# Side-chain changes in a nanobody designed against NusB

The target was the transcription antitermination protein NusB from Alphaproteobacteria.

Target sequence: MTGAAGTFGAASTKSTPAGRRRSAARLAAVQALYEMDMAGAEADEVLEEFLQMRWRHGAAHDDASGPAPRGGDDTPDGGAMTEPDNEFLGDLVHGVSTRRQELDGLIAQALSGERTVDRLETLLRVILRGGAYELSAKPDVPAAVVITEYLDVAHAFFDDKGVSLVNGVLDHLARNLRAGEF

Starting nanobody, numbered sequentially rather than by an antibody scheme: QLQLVESGGGLVQAGGSLRLSCTASGRPGFMGWFRQGPGKEREFVASILWSFGFTYYADSVKGRFTISRDNAKNTLYLQMNSLKSEDTAVYYCAKAAEGFWPFSGRYEEGFVVWGKGTRVTVSS

A model of the two together, with the target as the first chain:
């Protein structure tokens, strides 16, 4: 079983500009995929809208995530928005969309009890698809990092039950898809 | 139970600055600021995804307003600079329902916990 050190050890992937850009891309991909499910839009259309409206024009500033400096700038301790790695964002959105049925099949095998993929909350389903995609398609990213990154996204929106579901499903998938890492 | 308490409103001259605060009693999640001017419908101002610091702004306030938060104080801020008379409104802090996060994260329908508001008056 992968230890929890991945959560804070994975802070090293967010401590660099490139790591922060990839984390931002995962978050943006989840939002894009959520919109595709809600509106039935195609990946290219959603990505174009993101670039025109949200990720190039709507994200106007970067707030520091550490303790806020108070010297005349009243910017409290808050997260700074890092511009996404656009290539990675595009790969995530297109990759998940192209392989949706395959990824849902993997998720379904990992769900316990009477849960089905179709009955998951939309944002939970999208988060799971993102994690499943990276676990299956991104061997260069350690499984522990993938799990930690998508748990961070889940933590932004859901209580302990939702987070535990994501953790359980992705851990199951990682053990099956990445056996050599365990 | 999550409660939201705004403060910081007041009277300010055009061109001036003001900072609003909103203290949350529980987990913040996805939060934002909305405002309602005299005779107008309530409109989106800015929002932030707390954990990531991912922010959104209405076009009318970009470059002038900054949304931020303080994790230690569980407090959301809105720094308002270069204020204009059209910024006169009651400003509301709000939190979105779990799992609500479309492009249109500014639609108030997805925001389910609201503060009572703080009045900002910008004199010309």
């Amino acid at each position: 079983m992968t230890g929890a050190a991945g959560t804070f050890g994975a802070a090293s992937t967010k401590s660099t500009p490139a790591g922060r850009r990839r984390s931002a891309a995962r978050l943006a991909a989840v939002q894009a995929l959520y919109e595709m499910d809600m509106a039935g839009a195609e990946a290219d259309e959603v990505l174009e809208e993101f670039l025109q409206m949200r990720w190039r024009h709507g994200a106007a500033h970067d707030d520091a995530s550490g303790p806020a400096p108070r010297g005349g700038d009243d910017t409290p301790d808050g997260g700074a928005m890092t511009e996404p790695d656009n290539e990675f964002l595009g790969d995530l959105v297109h990759g998940v969309s192209t392989r949706r049925q395959e990824l849902d099949g993997l998720i379904a095998q990992a769900l316990s009890g009477e849960r089905t993929v179709d009955r998951l909350e939309t944002l939970l389903r999208v988060i799971l698809r993102g994690g499943a995609y990276e676990l299956s398609a991104k061997p260069d990213v350690p499984a522990a990092v993938v799990i930690t990154e998508y748990l961070d996204v889940a933590h932004a929106f859901f209580d302990d039950k939702g987070v535990s579901l994501v953790n359980g499903v992705l851990d199951h998938l990682a053990r099956n898809l990445r056996a050599g890492e365990f | 139970q999550l409660q939201l308490v705004e403060s910081g409103g007041g009277l300010v001259q055009a061109g001036g600055s003001l900072r609003l605060s909103c203290t949350a009693s529980g987990r913040p999640g996805f939060m934002g600021w909305f405002r309602q001017g005299p005779g107008k419908e309530r409109e989106f101002v800015a929002s932030i995804l707390w954990s990531f610091g991912f922010t959104y702004y209405a076009d009318s306030v970009k470059g002038r307003f900054t949304i931020s938060r303080d994790n230690a104080k569980n407090t959301l801020y809105l720094q308002m600079n270069s204020l204009k008379s059209e910024d006169t409104a009651v400003y509301y802090c709000a939190k979105a329902a779990e799992g609500f996060w479309p492009f249109s994260g500014r639609y108030e329908e997805g925001f389910v916990v609201w503060g009572k508001g703080t009045r900002v008056t910008v004199s010309s």

All structures and outcomes described here were predicted by a structural model and, though plausible, have not been verified by measurement.

## The loops facing target A156, Y34 and Q31

Round 1 combined R27L, G53A and G99D in the binder. R27 had brushed target residues H155 to D159, G53 had grazed target G79 and A80, and the G99 backbone had hydrogen-bonded to target Y34. When these changes were made, predicted binding fell sharply, and the starting design remained the baseline. The variant could not be placed reliably on the target. Position 99 may have lacked room for a side chain, although no change was tested separately.

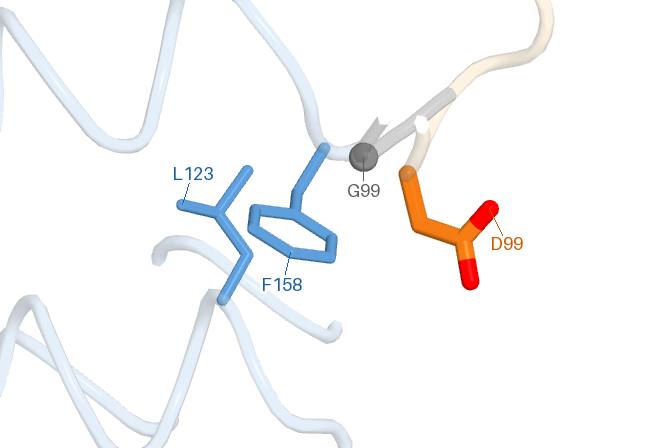
Binder G99D near target L123 and F158, with the old residue in gray, the new one in orange and target residues in blue. Each close-up shows one of several predicted models, with close polar atoms joined by dashes; a bond that most other predictions lack is treated as absent in the text.

Round 2 introduced R27S, S51G and G99P, altering the same arginine and glycine along with a serine that rested against target A156. Predicted affinity after these changes was greatly reduced, and no dependable binding mode emerged. Proline restricts the backbone and lacks an amide hydrogen, which made G99P a reasonable but unproven suspect.

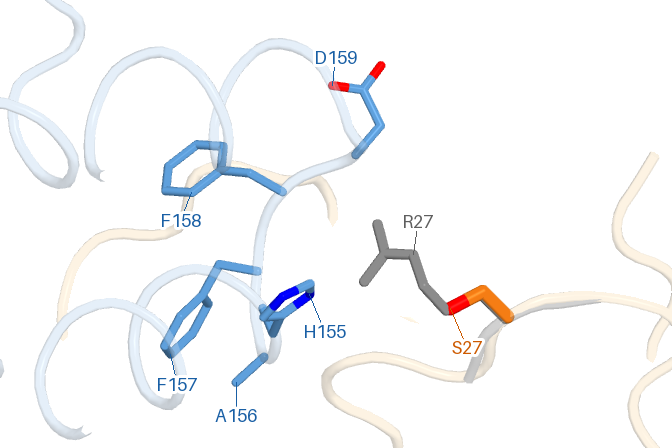
Binder R27S, laid onto the baseline pose, beside target H155 to D159.

Round 3 paired G29S with Y56L. Binder G29 had only skimmed target A156, whereas Y56 had hydrogen-bonded to target Q31 and lain against target R54. With this pair in place, the binder was predicted to bind less well. Its placement was uncertain, so the contacts could not show whether the cost came from replacing the tyrosine or from constraining a flexible glycine position.

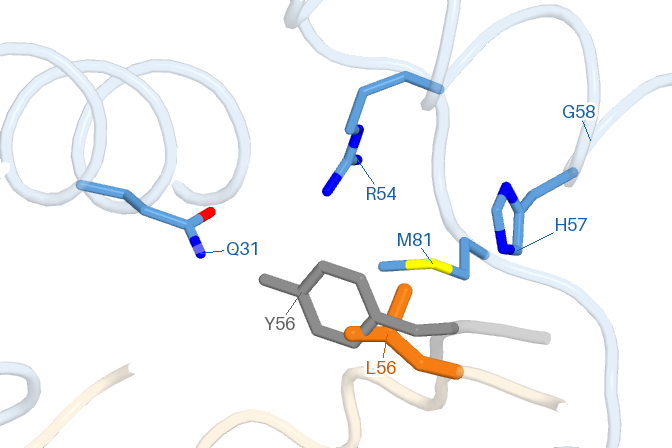
Binder Y56L among target Q31, R54, H57 and M81.

Round 4 reduced the size of three aromatic residues through F30V, F54V and W101F. Binder F30 had made marginal contact with target A156, F54 had leaned on target L27, W55 and M81, and W101 had covered target L27, V30, Q31, L123 and F157. When these changes were made, predicted binding went up, and all three entered the baseline.

In the shifted complex, binder V30 reached target F157, V54 retained target M81, and F101 kept the tryptophan's partners while adding target Y34. Binder L49 lost target A156, and binder R19 moved away from the similarly charged target R70. Smaller nonpolar side chains may have allowed a better fit, but none could be credited individually.

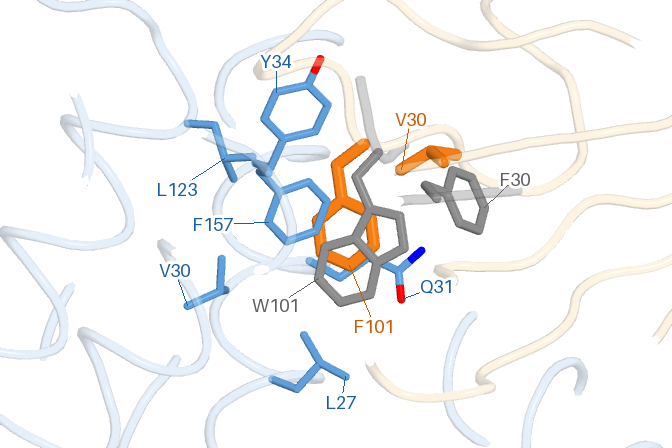
Binder W101F and F30V with target L27, V30, Q31, Y34, L123 and F157.

## Target F157 and the adjoining helix

Round 5 comprised F52V, G99F and Y107N. Binder F52 had sat against target L27, D152, V153 and A156, while Y107 had touched and hydrogen-bonded to target E35. In this baseline, G99 formed a backbone-to-backbone hydrogen bond with target F157. Computed affinity after the changes was much lower, with no reliable arrangement of the complex. Backbone pairing requires close approach, which a ring at position 99 might have prevented, though the other changes also removed useful contact surface.

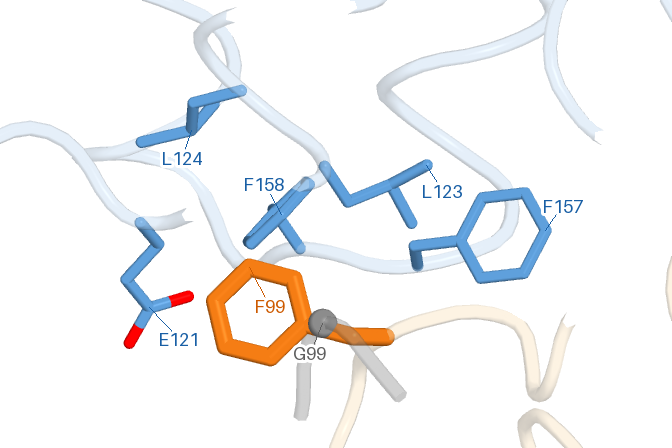
Binder G99F, superimposed on the baseline pose, near target E121, L123, L124, F157 and F158.

Round 6 joined V54Y to G99L, replacing the valine that touched target M81 and the glycine paired with target F157. With both in place, the binder was expected to bind far worse, and its position was left unresolved. Crowding at position 99 was again a possible cause, as was the larger, more polar residue at 54.

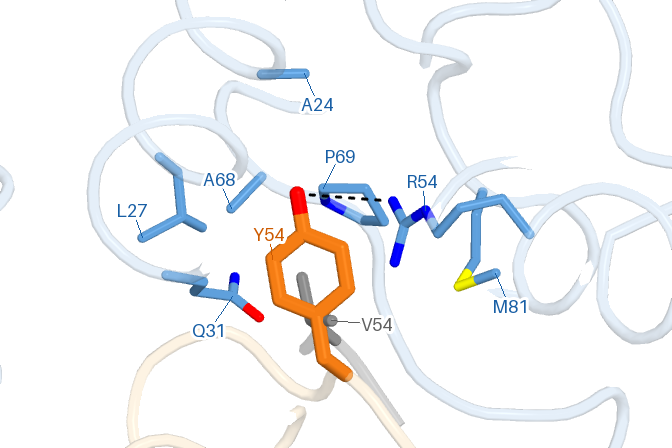
Binder V54Y near target L27, Q31, R54, P69 and M81.

Round 7 brought together F52Y, E98P and G99L. Binder F52 had occupied the patch around target V153, and G99 had paired with target F157. E98 had contacted target F158 and hydrogen-bonded to the backbone of target D159, despite their shared negative charge. When these changes were made, modelled binding dropped steeply, leaving no trustworthy structure. Changing 98 and 99 together could have distorted the loop enough to outweigh any relief of charge repulsion.

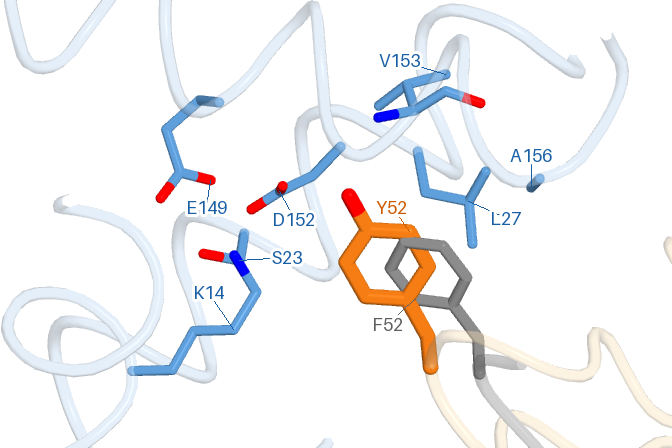
Binder F52Y beside target L27, D152, V153 and A156.

Round 8 combined R27S and L49R. Binder R27 had by then formed hydrogen bonds to the backbone of target A156 and F157, and L49 had nestled against target L27 and F157. Predicted affinity afterwards was severely reduced, and the new contacts could not be assigned. Serine was probably too short to replace the arginine's bonds, while L49R would have brought a charge against nonpolar side chains.

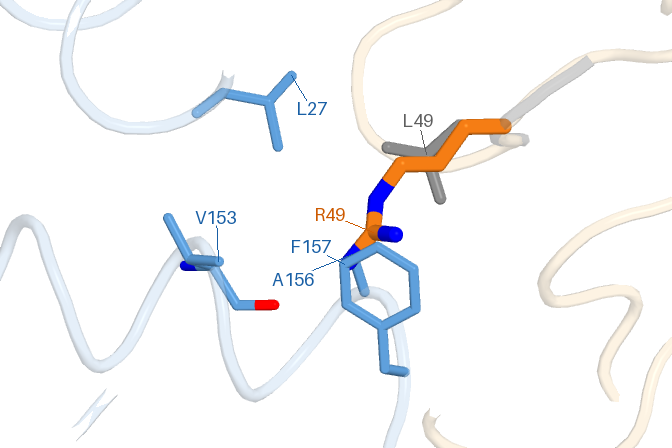
Binder L49R, overlaid on the baseline pose, with target L27, V153, A156 and F157.

## The Q31 helix and the interface margins

Round 9 tested F101Y alone. The binder's phenylalanine had contacted target L27, V30, Q31, Y34, L123 and F157. With tyrosine in place, the binder was predicted to bind more weakly. The new residue hydrogen-bonded to target Q31 but packed only against Q31 and F157, and the binder shifted so that L49 regained target A156. Accommodating the hydroxyl apparently cost more in nonpolar packing than the hydrogen bond returned.

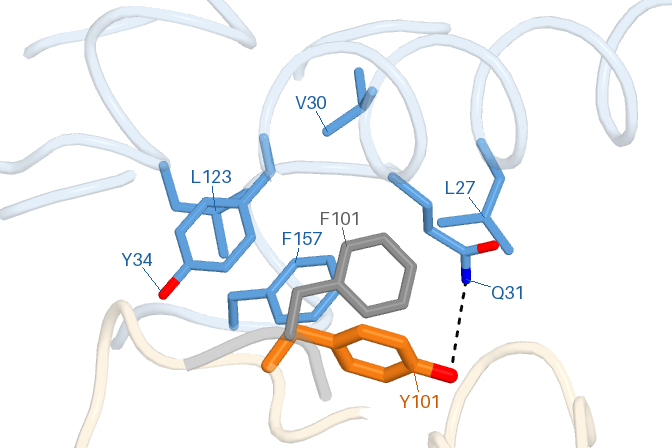
Binder F101Y among target L27, V30, Q31, Y34, L123 and F157.

Round 10 paired Y56N with F100L. Binder Y56 had both touched and hydrogen-bonded to target Q31, whereas F100 had merely grazed target Y34 and F157. When the pair was introduced, predicted binding went down markedly, and no convincing complex was obtained. Asparagine may have suited position 56 poorly, or F100 may have supported the loop carrying G99 and F101.

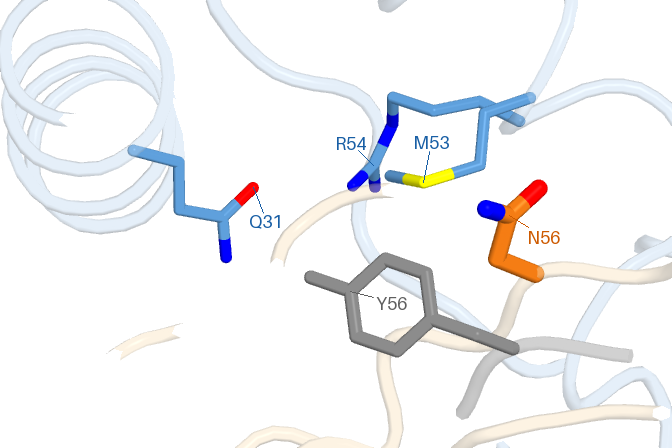
Binder Y56N near target Q31, M53 and R54.

Round 11 made the single change S51F, at a binder serine that lay in faint contact with target A156. Computed affinity after this change was reduced. No firm placement was available to explain the result, but a bulky ring may have been hard to fit so near the target helix.

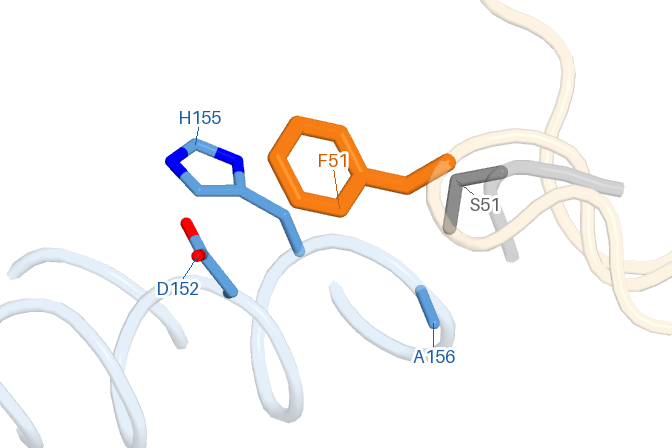
Binder S51F beside target D152, H155 and A156.

Round 12 examined F103M, replacing a binder ring that had rested on target Q31, E35, E49 and F50. With methionine in place, the binder was predicted to bind better, and the change was carried forward. M103 lay against target Y34 and E35, and a shift of the binder allowed its T55 backbone to hydrogen-bond to target H57. The flexible side chain may have followed the helix surface more readily than a rigid ring.

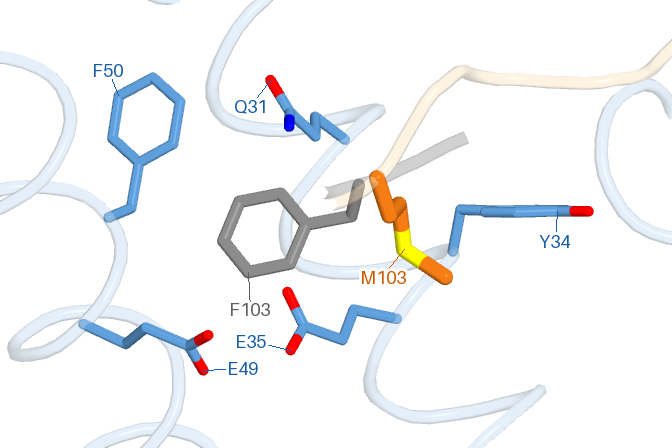
Binder F103M with target Q31, Y34, E35, E49 and F50.

Round 13 combined V30I, G53D and M103F. Binder V30 had touched target F157, G53 had lacked a consistent partner, and M103 had contacted target Y34 and E35. When these changes were made, predicted binding fell greatly. In the repositioned complex, I30 still met target F157, D53 found no steady partner, and F103 lay on target Q31, E35, F50 and M53. Reversing the preceding change probably contributed, but the contacts did not explain the size of the loss.

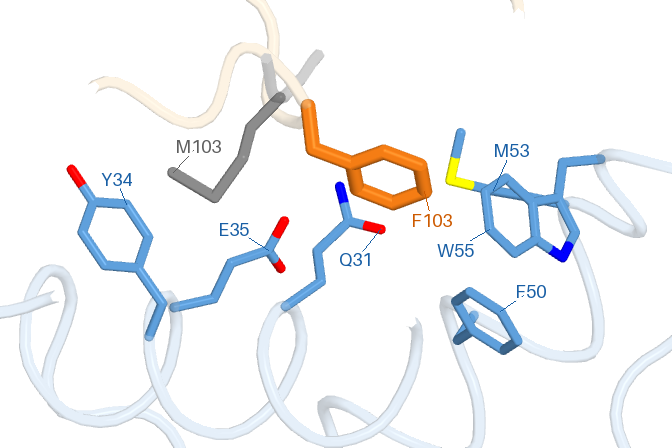
Binder M103F among target Q31, Y34, E35, F50, M53 and W55.

Round 14 tested Y56R, removing the binder tyrosine that hydrogen-bonded to target Q31. Modelled affinity after the change was lower. The arginine only brushed target Q31 and R54, the binder moved, and its T55 lost the bond to target H57. A positive charge was perhaps unwelcome so close to target R54.

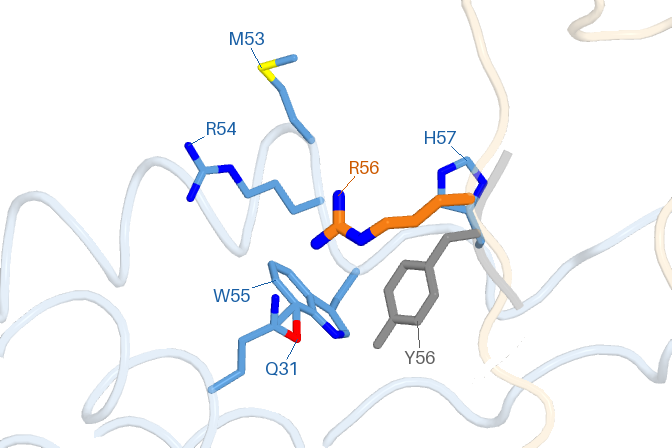
Binder Y56R near target Q31, M53, R54, W55 and H57.

## The nonpolar surface around target L27 and F157

Round 15 paired V30I with F52S. Binder V30 had contacted target F157, and F52 had covered target L27, D152, V153 and A156. With both changes in place, the binder was expected to bind much more weakly and could not be positioned with confidence. A small polar serine was unlikely to replace the ring's packing, although V30I could also have contributed.

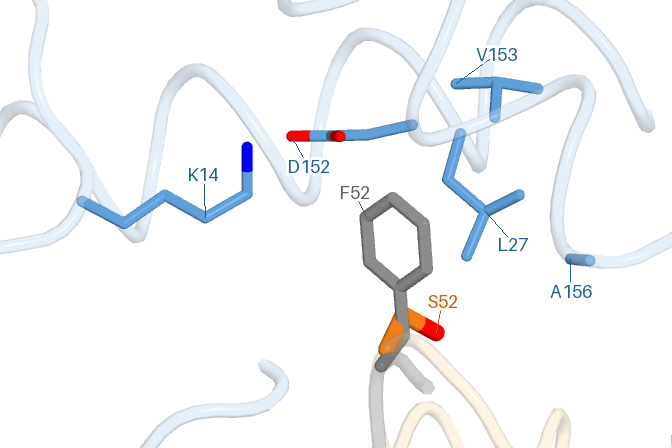
Binder F52S beside target L27, D152, V153 and A156.

Round 16 introduced F101G at the binder position facing target L27, V30, Q31, Y34, L123 and F157. When this change was made, predicted binding declined drastically, and no well-defined complex remained. Because the change stood alone, it suggested that the ring was a principal anchor, though glycine may also have loosened the loop.

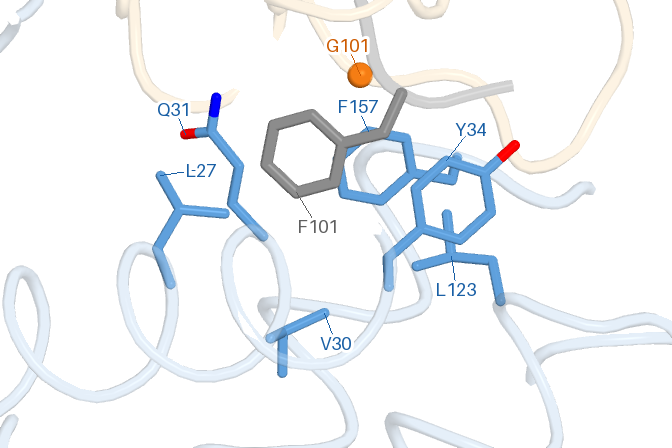
Binder F101G, laid onto the baseline pose, among target L27, V30, Q31, Y34, L123 and F157.

Round 17 combined L49I and Y56L. Binder L49 had lain against target L27 and F157, and Y56 had hydrogen-bonded to target Q31. Predicted affinity after these changes was greatly improved, and both were retained.

I49 touched only target F157, and L56 had no persistent contact. As the binder shifted, its T55 lost the bond to target H57 and its F101 lost target V30. These contacts did not account for the gain, which may have reflected better overall seating. Y56L had also accompanied a loss in round 3, with a different partner and baseline, so its own effect remained unknown.

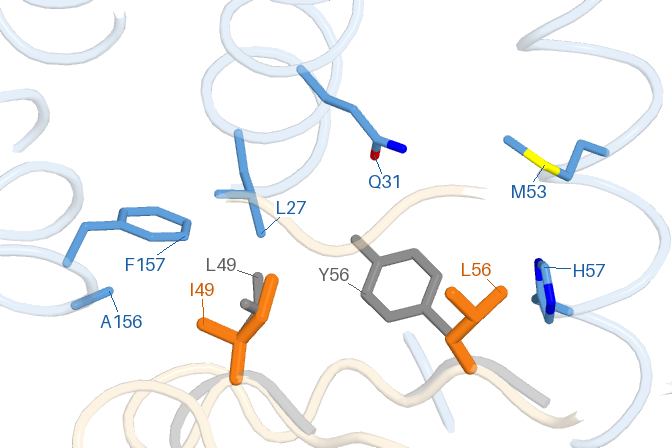
Binder L49I and Y56L with target L27, Q31, M53, H57, A156 and F157.

## The interface as a whole

The design from round 17 ranked highest, with far better predicted binding than the start. It carried F30V, L49I, F54V, Y56L, W101F and F103M.

Final sequence: QLQLVESGGGLVQAGGSLRLSCTASGRPGVMGWFRQGPGKEREFVASIIWSFGVTLYADSVKGRFTISRDNAKNTLYLQMNSLKSEDTAVYYCAKAAEGFFPMSGRYEEGFVVWGKGTRVTVSS

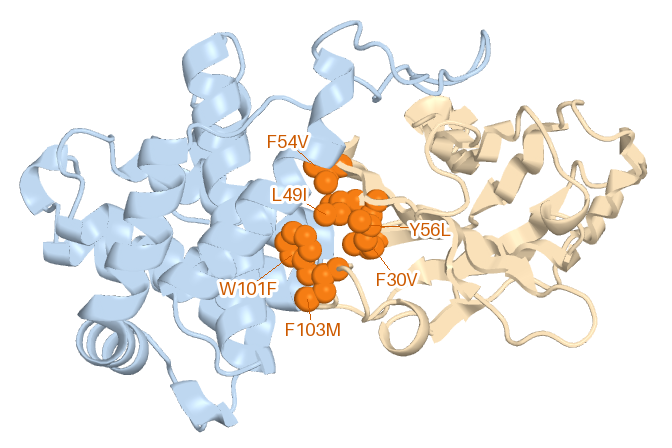
The final complex, with the target in pale blue, the binder in pale orange and side chains differing from the start as orange spheres.

The predictions favored a nonpolar core built around target L27 and F157. Binder F101 contacted both, along with target Q31, Y34 and L123, and outperformed tyrosine and glycine in direct comparisons. Flexible methionine was likewise preferred to phenylalanine at binder position 103, beside target Y34 and E35. Evidence from combined changes supported phenylalanine at binder position 52, against target L27, D152, V153 and A156, and aliphatic residues at binder positions 30, 49, 54 and 56.

The favored polar contacts mostly involved the target's backbone. Binder G99 paired with target F157, E98 bonded to target D159, and R27 bonded to target H155 and F158 while forming a salt bridge with D159. A hydrogen bond from binder position 56 to target Q31 was dispensable.

The predictions argued against a bulky ring at binder position 51, arginine at 56, and a hydroxyl or loss of the ring at 101. With less certainty, because other changes always accompanied them, they also disfavored a positive charge at 49 and the replacement of R27, F52 or G99.